# Mutating a nanobody against Fibrobacter HipA

The target was the serine/threonine-protein kinase HipA from Fibrobacter, possibly a single domain of it: MNKTAHYRLRKACVLKNGKTAGYLLANKRRFVFIYDSDYLATGGSSIATGFPKAQRIFSSRYLFPFFSGLLPEGENLAYICRSLKLNPKDKFGLLLELAQNETIGAITVRGIE

The starting nanobody, numbered sequentially rather than by an antibody scheme, was: EVQLVESGGGVVQPGRSLRLSCAASGFPLILYNLHWVRQAPGKGLEWIGNIDVLGDIDYNPSLKSLVTISRDDSTNTLYLQMNSLRAEDTAIYYCARSDDFFGSSDELDFEIASWGKGTLVTVSS

The predicted pose of the binder on its target:
């Protein structure tokens, strides 16, 4: 445990077709995706191939490929980050800024708190 | 308005079991690190254990064999099951919320954001 390093847990709501499908959480050490219980109970489709609904909680040391795939890459990312004054190394922050509206697969990522 | 409301306390005979509930409102409890803490008469706070965002549970080593923490997303409720209760388990029991992923500690090293008002458990014959 590291008591002297207070990293705020960053949280986002992940919507599919306008319905809350789950939550994406992050600190400097890991990312977690958690399916919303009502979404699972009402038979909502999985958000992506790597997120089977039989498993509710997913954890990774880095941003899950599905979510990182929602972001621009290379020169497009550099241009967008320069234009919007965004940190290209902050993948969670990029997701909040760039996926809060209309993404492929009807997925929206919106910050909470 | 974030609220945590404990219930289930009361008078219970030594050797019996008791389950405490903590009803959370204003936030989905699965998104936070949740703790049980108690304070016996005239003593300081004693950390019982926590359940983190990943579902990992950690307990105070001195209490590990006597308690079980669980949660229920559908009712937004945290539970503490206590078994083989003793007179020294008499205390006010609190649930608490912190904002970190941190799963375990022998001490309260979490930044506690919210506390409940507590529920009194009295173990007496």
């Amino acid at each position: 445990m590291n008591k002297t390093a207070h990293y705020r847990l960053r949280k986002a709501c992940v919507l599919k077709n306008g319905k809350t499908a789950g939550y994406l959480l992050a600190n400097k050490r890991r990312f977690v995706f958690i399916y919303d219980s009502d979404y699972l109970a009402t038979g909502g489709s999985s958000i992506a191939t790597g997120f089977p609904k039989a498993q509710r909680i997913f954890s990774s040391r880095y941003l899950f490929p599905f979510f990182s795939g929602l972001l621009p890459e290379g020169e497009n990312l550099a241009y967008i980050c320069r234009s919007l004054k965004l940190n290209p190394k902050d993948k969670f922050g990029l997701l909040l800024e760039l996926a809060q509206n209309e993404t492929i697969g009807a997925i929206t990522v919106r910050g909470i708190e | 308005e974030v609220q945590l409301v404990e219930s289930g306390g009361g008078v219970v005979q030594p050797g019996r079991s008791l389950r405490l509930s903590c009803a959370a409102s204003g936030f989905p409890l699965i998104l936070y690190n949740l703790h049980w803490v108690r304070q016996a008469p005239g003593k300081g706070l004693e950390w019982i254990g926590n359940i983190d965002v990943l579902g990992d549970i950690d307990y105070n080593p001195s209490l590990k064999s006597l308690v079980t923490i669980s949660r229920d997303d559908s009712t937004n409720t945290l539970y503490l099951q206590m078994n083989s209760l003793r007179a020294e388990d008499t205390a006010i029991y609190y649930c608490a919320r912190s904002d970190d992923f941190f799963g375990s500690s022998d001490e309260l090293d979490f930044e506690i954001a919210s506390w409940g008002k507590g529920t009194l458990v009295t173990v007496s014959s």

All structures and binding outcomes here were computed predictions of the interface and its quality, with no experiments behind them.

## Round 1: isoleucine 30 to glutamine, leucine 31 to tryptophan

Both mutations fell in the binder's CDR1, where Ile30 rested on target Ile34, and Leu31 lay against target Lys11, Tyr23 and Leu25. Following these changes, HipA was predicted to be bound worse than by the starting design, which remained the template. The variant could not be placed reliably. Glutamine may have weakened a hydrophobic contact, or tryptophan may have been too bulky.

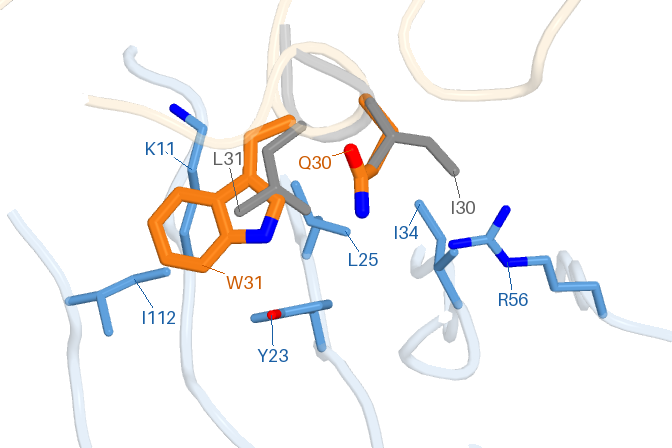
Isoleucine 30 to glutamine and leucine 31 to tryptophan, overlaid on the template's pose, with old side chains gray, new ones orange, and target residues including Lys11, Tyr23, Leu25 and Ile34 blue. In every panel, a dashed line is a polar contact in that particular model; the text follows the consensus of the predictions, so the two can differ.

## Round 2: aspartate 99 to threonine, glutamate 111 to proline

In CDR3, Asp99 grazed target Leu9 and Lys11, and Glu111 brushed target His6. The threonine and proline variant was a weaker predicted binder than the template and was dropped. No dependable binding mode emerged. Such faint contacts hardly explained the loss, though proline might have distorted the loop.

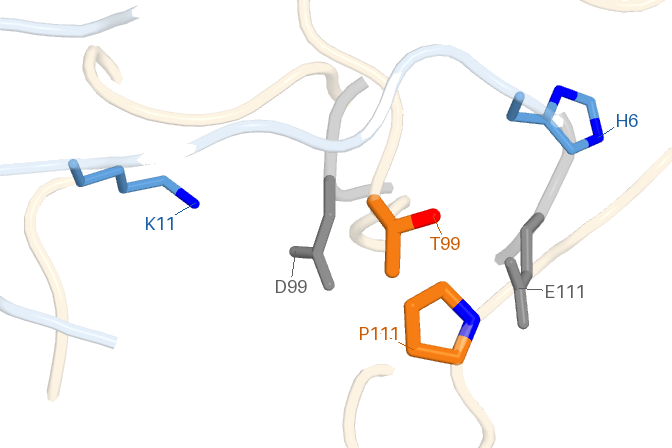
Aspartate 99 to threonine and glutamate 111 to proline, with target His6 and Lys11.

## Round 3: leucine 31 to phenylalanine, phenylalanine 101 to tyrosine, leucine 108 to isoleucine

The binder's Leu31 met target Lys11, Tyr23 and Leu25. In CDR3, Phe101 sat against target Leu9, Ala26, Asn27 and Val32, while Leu108 just reached target Lys3. With these mutations, the modelled complex seemed more loosely bound, and the template stood. The variant's orientation was uncertain; a ring at 31 or an added hydroxyl at 101 could have disturbed the packing.

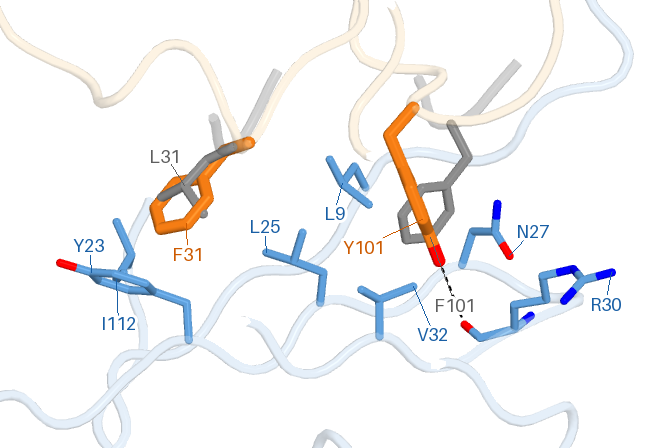
Leucine 31 to phenylalanine and phenylalanine 101 to tyrosine, near target Leu9, Tyr23, Leu25 and Val32.

## Round 4: tyrosine 32 to glutamine, serine 105 to methionine, aspartate 109 to tryptophan

Tyr32 of CDR1 leaned on target Lys11. In CDR3, Ser105 had no consistent partner and Asp109 skimmed target Met1 and Lys3. After these mutations, HipA was expected to be bound worse than by the template, so none was kept. The model offered no trustworthy placement. Losing the aromatic face beside the lysine was one possible cause.

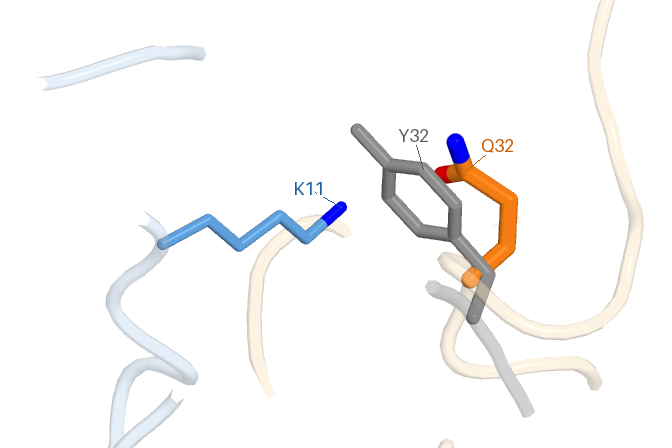
Tyrosine 32 to glutamine, with target Lys11.

## Round 5: valine 53 to isoleucine, aspartate 99 to methionine, serine 104 to tyrosine

Val53 of CDR2 contacted target Leu25. In CDR3, Asp99 lightly touched target Leu9 and Lys11, and Ser104 made no lasting contact. This variant was a weaker binder than the template in the prediction and was set aside. Its position was unresolved. Every replacement was larger, so crowding was plausible, but no single one could be blamed.

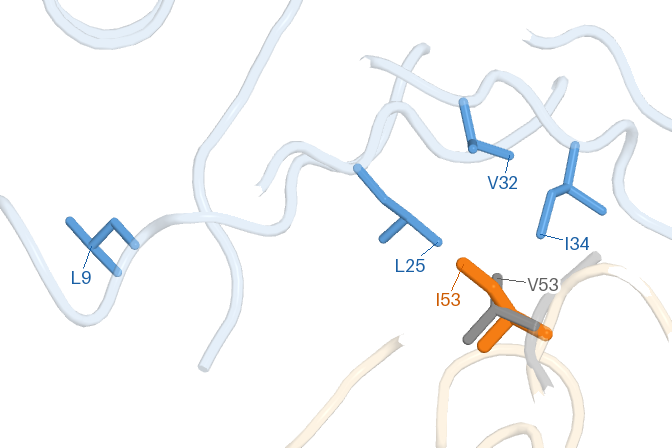
Valine 53 to isoleucine, with target Leu9, Leu25, Val32 and Ile34.

## Round 6: tyrosine 32 to phenylalanine, phenylalanine 101 to leucine, leucine 108 to tyrosine

On the binder, Tyr32 lay along target Lys11, Phe101 covered the patch around target Leu9 and Val32, and Leu108 grazed target Lys3. With these substitutions, the computed complex seemed looser, leaving the template unchanged. There was no reliable structure to inspect, though leucine may have covered that patch less well than a ring.

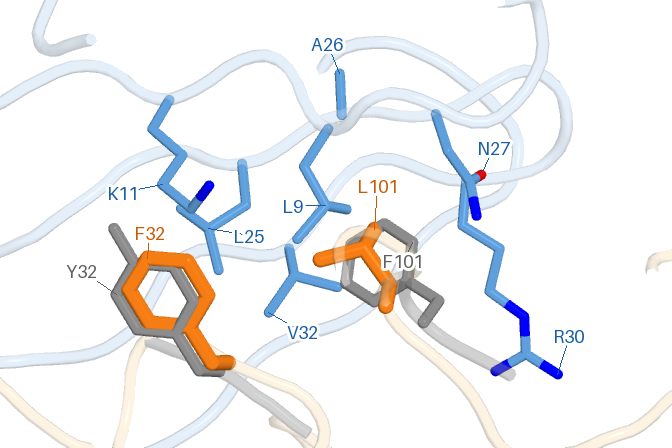
Tyrosine 32 to phenylalanine and phenylalanine 101 to leucine, near target Leu9, Lys11, Asn27 and Val32.

## Round 7: proline 28 to lysine

Pro28, in CDR1, had no regular contact with HipA. Following its mutation to lysine, the target was predicted to be bound better, and this variant became the template.

Lys28 now lay against target Tyr23, while binder Ile30 lost its contact with target Ile34. Lysine's long side chain suits an aromatic ring, and that extra reach probably helped. Removing proline may also have let the loop settle differently.

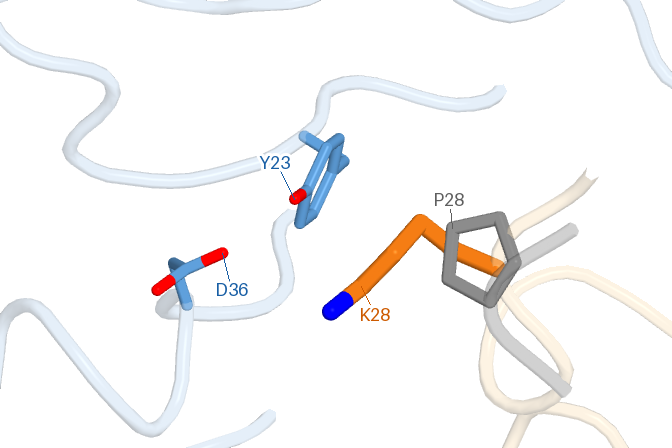
Proline 28 to lysine, with target Tyr23 and Asp36.

## Round 8: aspartate 99 to asparagine, glycine 103 to proline

In the new template's CDR3, Asp99 formed a salt bridge with target Arg8 and a main-chain hydrogen bond with target Leu9; Gly103 had no settled contact. The asparagine and proline variant was a stronger predicted binder, and both mutations were carried forward.

Asn99 gave up the salt bridge but kept the main-chain pairing, adding hydrogen bonds to the backbone of target Leu9 and to target Lys11. Binder Phe102 also came to rest on target Tyr7. An amide can donate hydrogen bonds where a carboxylate cannot, which may have suited this exposed backbone. Pro103 found no steady partner but might have contributed by stiffening the loop.

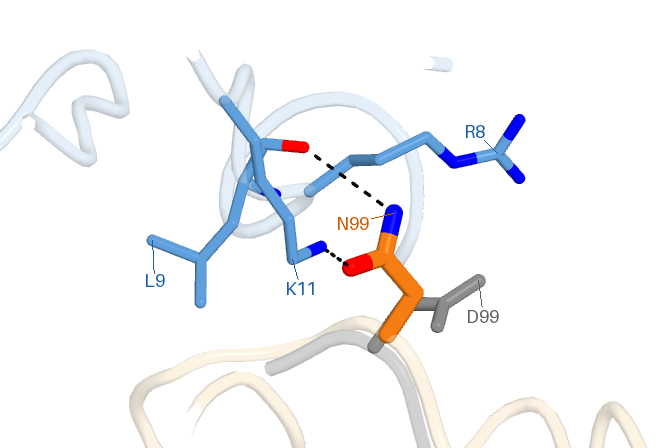
Aspartate 99 to asparagine, with target Arg8, Leu9 and Lys11.

## Round 9: phenylalanine 101 to tryptophan, phenylalanine 102 to aspartate, alanine 113 to aspartate

Within CDR3, Phe101 paired its backbone with that of target Tyr7 and pressed against target Leu9, Asn27, Arg30 and Val32. Phe102 touched target Tyr7 and Arg30, and Ala113 had no stable contact. With these mutations, the modelled complex seemed more tightly bound, and the variant became the template.

Trp101 kept the backbone pairing and most of the packing, now meeting target Asn27 through a backbone hydrogen bond. Asp102 stayed against target Tyr7 and formed a salt bridge with target Arg29, while Asp113 remained unengaged. Elsewhere on the binder, Asp100 reached target Thr4, Pro103 reached target Arg30, and Leu31 let go of target Leu25. A broader ring and an acid beside the arginines were both plausible benefits, but their effects could not be separated.

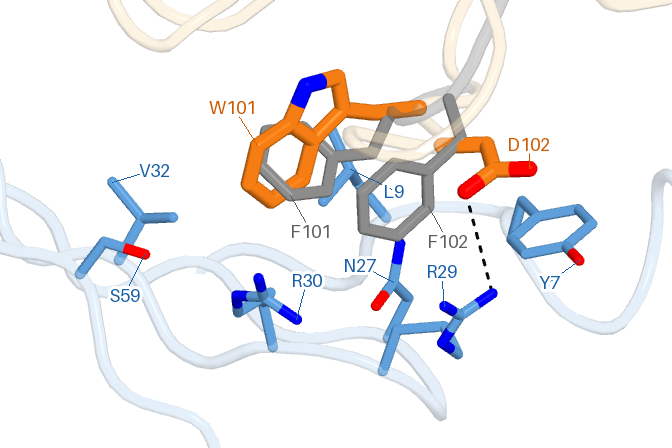
Phenylalanine 101 to tryptophan and phenylalanine 102 to aspartate, near target Tyr7, Leu9, Arg29, Arg30 and Val32.

## Round 10: serine 104 to glutamate, isoleucine 112 to tyrosine

Ser104 of CDR3 only brushed target Arg29, and binder Ile112 made no persistent contact. After both mutations, HipA was expected to be bound better, and the template took them on.

Glu104 formed a salt bridge with target Arg30, whereas Tyr112 found no regular partner. Charge pairing with this basic loop seemed the likelier explanation, although an indirect effect of the tyrosine remained possible.

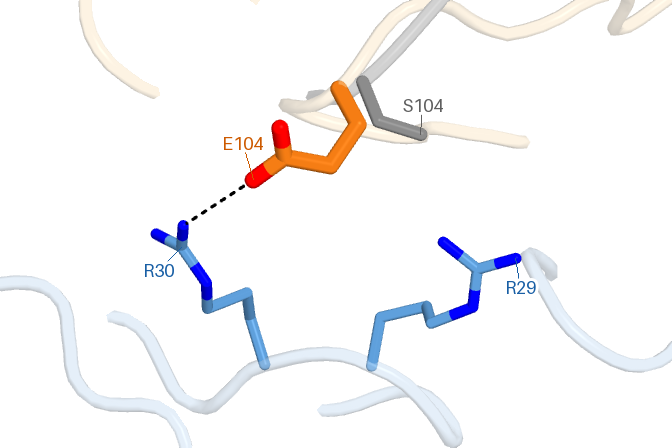
Serine 104 to glutamate, with target Arg29 and Arg30.

## Round 11: tryptophan 101 to glycine

The binder's Trp101 lay on target Leu9, Arg30 and Val32, with backbone hydrogen bonds involving target Tyr7 and Asn27. The glycine variant was a weaker computed binder than the template, so tryptophan stayed.

Of those contacts, only the pairing with target Tyr7 survived, and the nanobody shifted on HipA. This suggested that the ring helped fix the binder's position, though glycine's flexibility may have added to the loss.

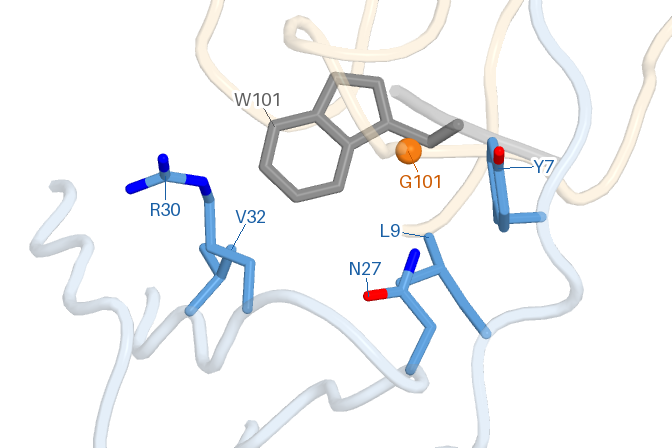
Tryptophan 101 to glycine, with target Tyr7, Leu9, Asn27, Arg30 and Val32.

## Round 12: lysine 28 to valine, aspartate 102 to tryptophan

On the binder, Lys28 rested on target Tyr23, while Asp102 touched target Tyr7 and paired with target Arg29. With valine and tryptophan in their places, the predicted complex seemed far more loosely bound, and both were discarded.

Val28 scarcely reached target Tyr23. Trp102 lay against target Lys3 and Tyr7, but the salt bridge was gone. The added aromatic surface apparently could not make up for the lost reach and charge.

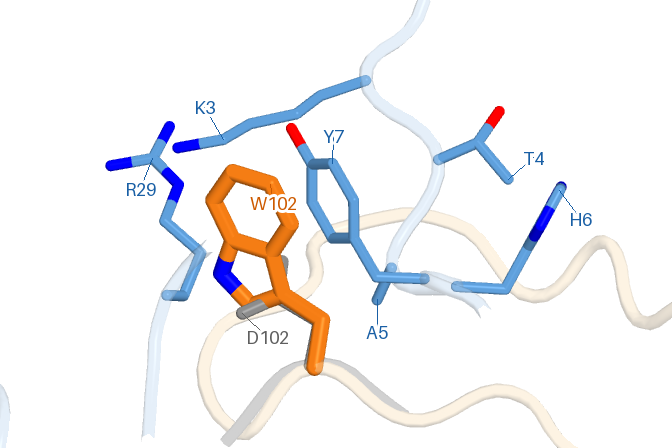
Aspartate 102 to tryptophan, near target Lys3, Tyr7 and Arg29.

## Round 13: lysine 28 to glycine, tyrosine 32 to threonine, aspartate 109 to phenylalanine

In CDR1, Lys28 and Tyr32 contacted target Tyr23 and Lys11 respectively, while Asp109 of CDR3 skimmed target Thr4. Following these mutations, HipA was predicted to be bound far worse than by the template, which was retained. No convincing arrangement emerged. Shortening both CDR1 side chains probably removed useful packing, though the phenylalanine could also have hurt.

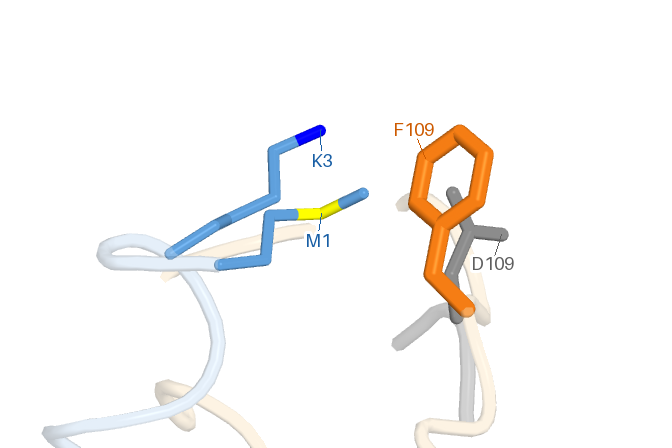
Aspartate 109 to phenylalanine, overlaid on the template's pose, with target Met1 and Lys3.

## Round 14: leucine 31 to glutamine, valine 53 to asparagine, leucine 108 to valine

By now binder Leu31 touched target Lys11 and Tyr23, binder Val53 sat on target Leu9 and Leu25, and binder Leu108 leaned on target Tyr7. The variant was a far weaker predicted binder than the template and went no further. Its placement was unreliable. Putting amides into hydrophobic contacts was a likely cost, as was the shorter side chain at 108.

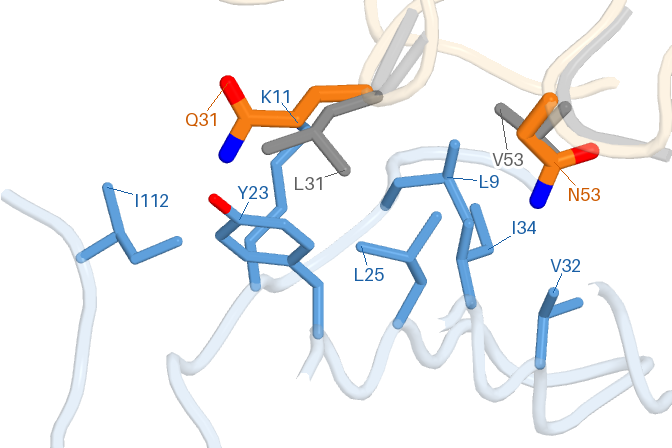
Leucine 31 to glutamine and valine 53 to asparagine, overlaid on the template's pose, near target Leu9, Lys11, Tyr23 and Leu25.

## Round 15: valine 53 to serine

This time binder Val53, nestled against target Leu9 and Leu25, was mutated alone. With serine there, the modelled complex seemed far looser, and valine was kept. The nanobody no longer adopted a well-defined position. A small hydroxyl-bearing side chain presumably left the leucines poorly covered, consistent with the earlier asparagine variant.

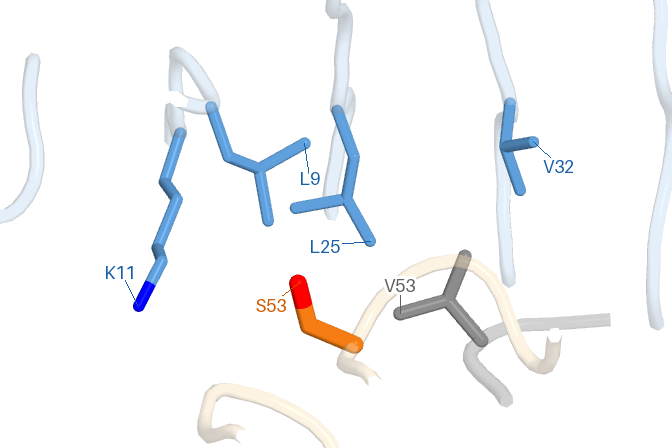
Valine 53 to serine, with target Leu9, Lys11, Leu25 and Val32.

## Round 16: valine 53 to methionine, glycine 55 to histidine

In CDR2, Val53 covered target Leu9 and Leu25, and Gly55 grazed target Ile57. After these mutations, HipA was expected to be bound worse than by the template, and neither was adopted.

Met53 still touched both leucines, and His55 lay against target Ile57. Binder Ile30 and Leu54 even gained contacts with target Ile34 and Ser59 respectively. The contacts therefore did not explain the decline; strain from the larger side chains was one possibility.

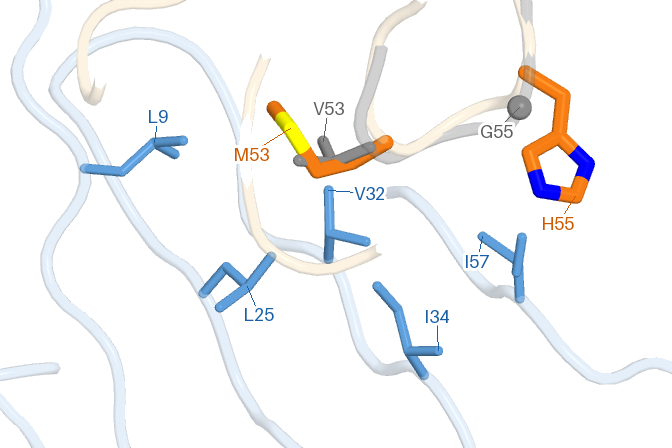
Valine 53 to methionine and glycine 55 to histidine, near target Leu9, Leu25 and Ile57.

## The final design and what HipA wanted

The best design came from round 10, with a confidently modelled interface and far better predicted binding than the start. It had acquired Lys28, Asn99, Trp101, Asp102, Pro103, Glu104, Tyr112 and Asp113.

Its sequence was: EVQLVESGGGVVQPGRSLRLSCAASGFKLILYNLHWVRQAPGKGLEWIGNIDVLGDIDYNPSLKSLVTISRDDSTNTLYLQMNSLRAEDTAIYYCARSNDWDPESDELDFEYDSWGKGTLVTVSS

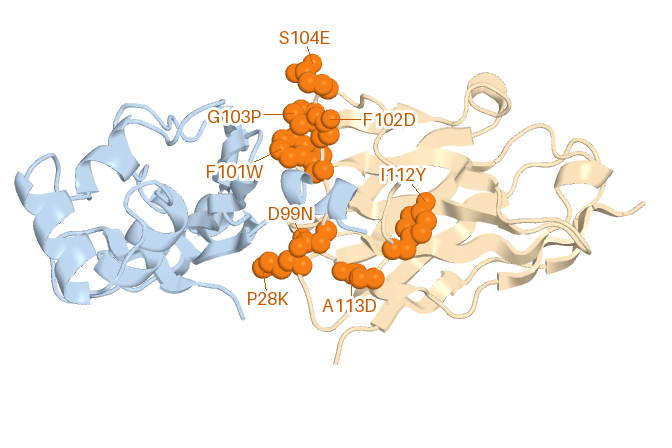
The whole final complex, with HipA pale blue, the nanobody pale orange, and side chains that differ from the start as orange spheres.

The predictions favored a CDR3 that hydrogen-bonded to the target backbone at Tyr7 and Leu9, with an amide at binder position 99 and a large aromatic ring at 101. They also favored acids at 102 and 104 facing target Arg29 and Arg30, although these, like the amide, arrived alongside other mutations. In CDR1 they preferred a long side chain such as lysine at 28, reaching target Tyr23, and in CDR2 a compact hydrophobic valine at 53, over target Leu9 and Leu25.

Binder Leu31, Tyr32, Leu54, Pro103 and Leu108 supplied further packing, and binder Asp73 and Glu111 formed salt bridges with target Arg56 and Arg8, though none was mutated alone. The predictions argued most directly against a small polar residue at 53 or stripping the ring from 101. Combined mutations also cautioned against shortening the CDR1 contacts, giving up the charge at 102, or assuming that more bulk meant a better fit.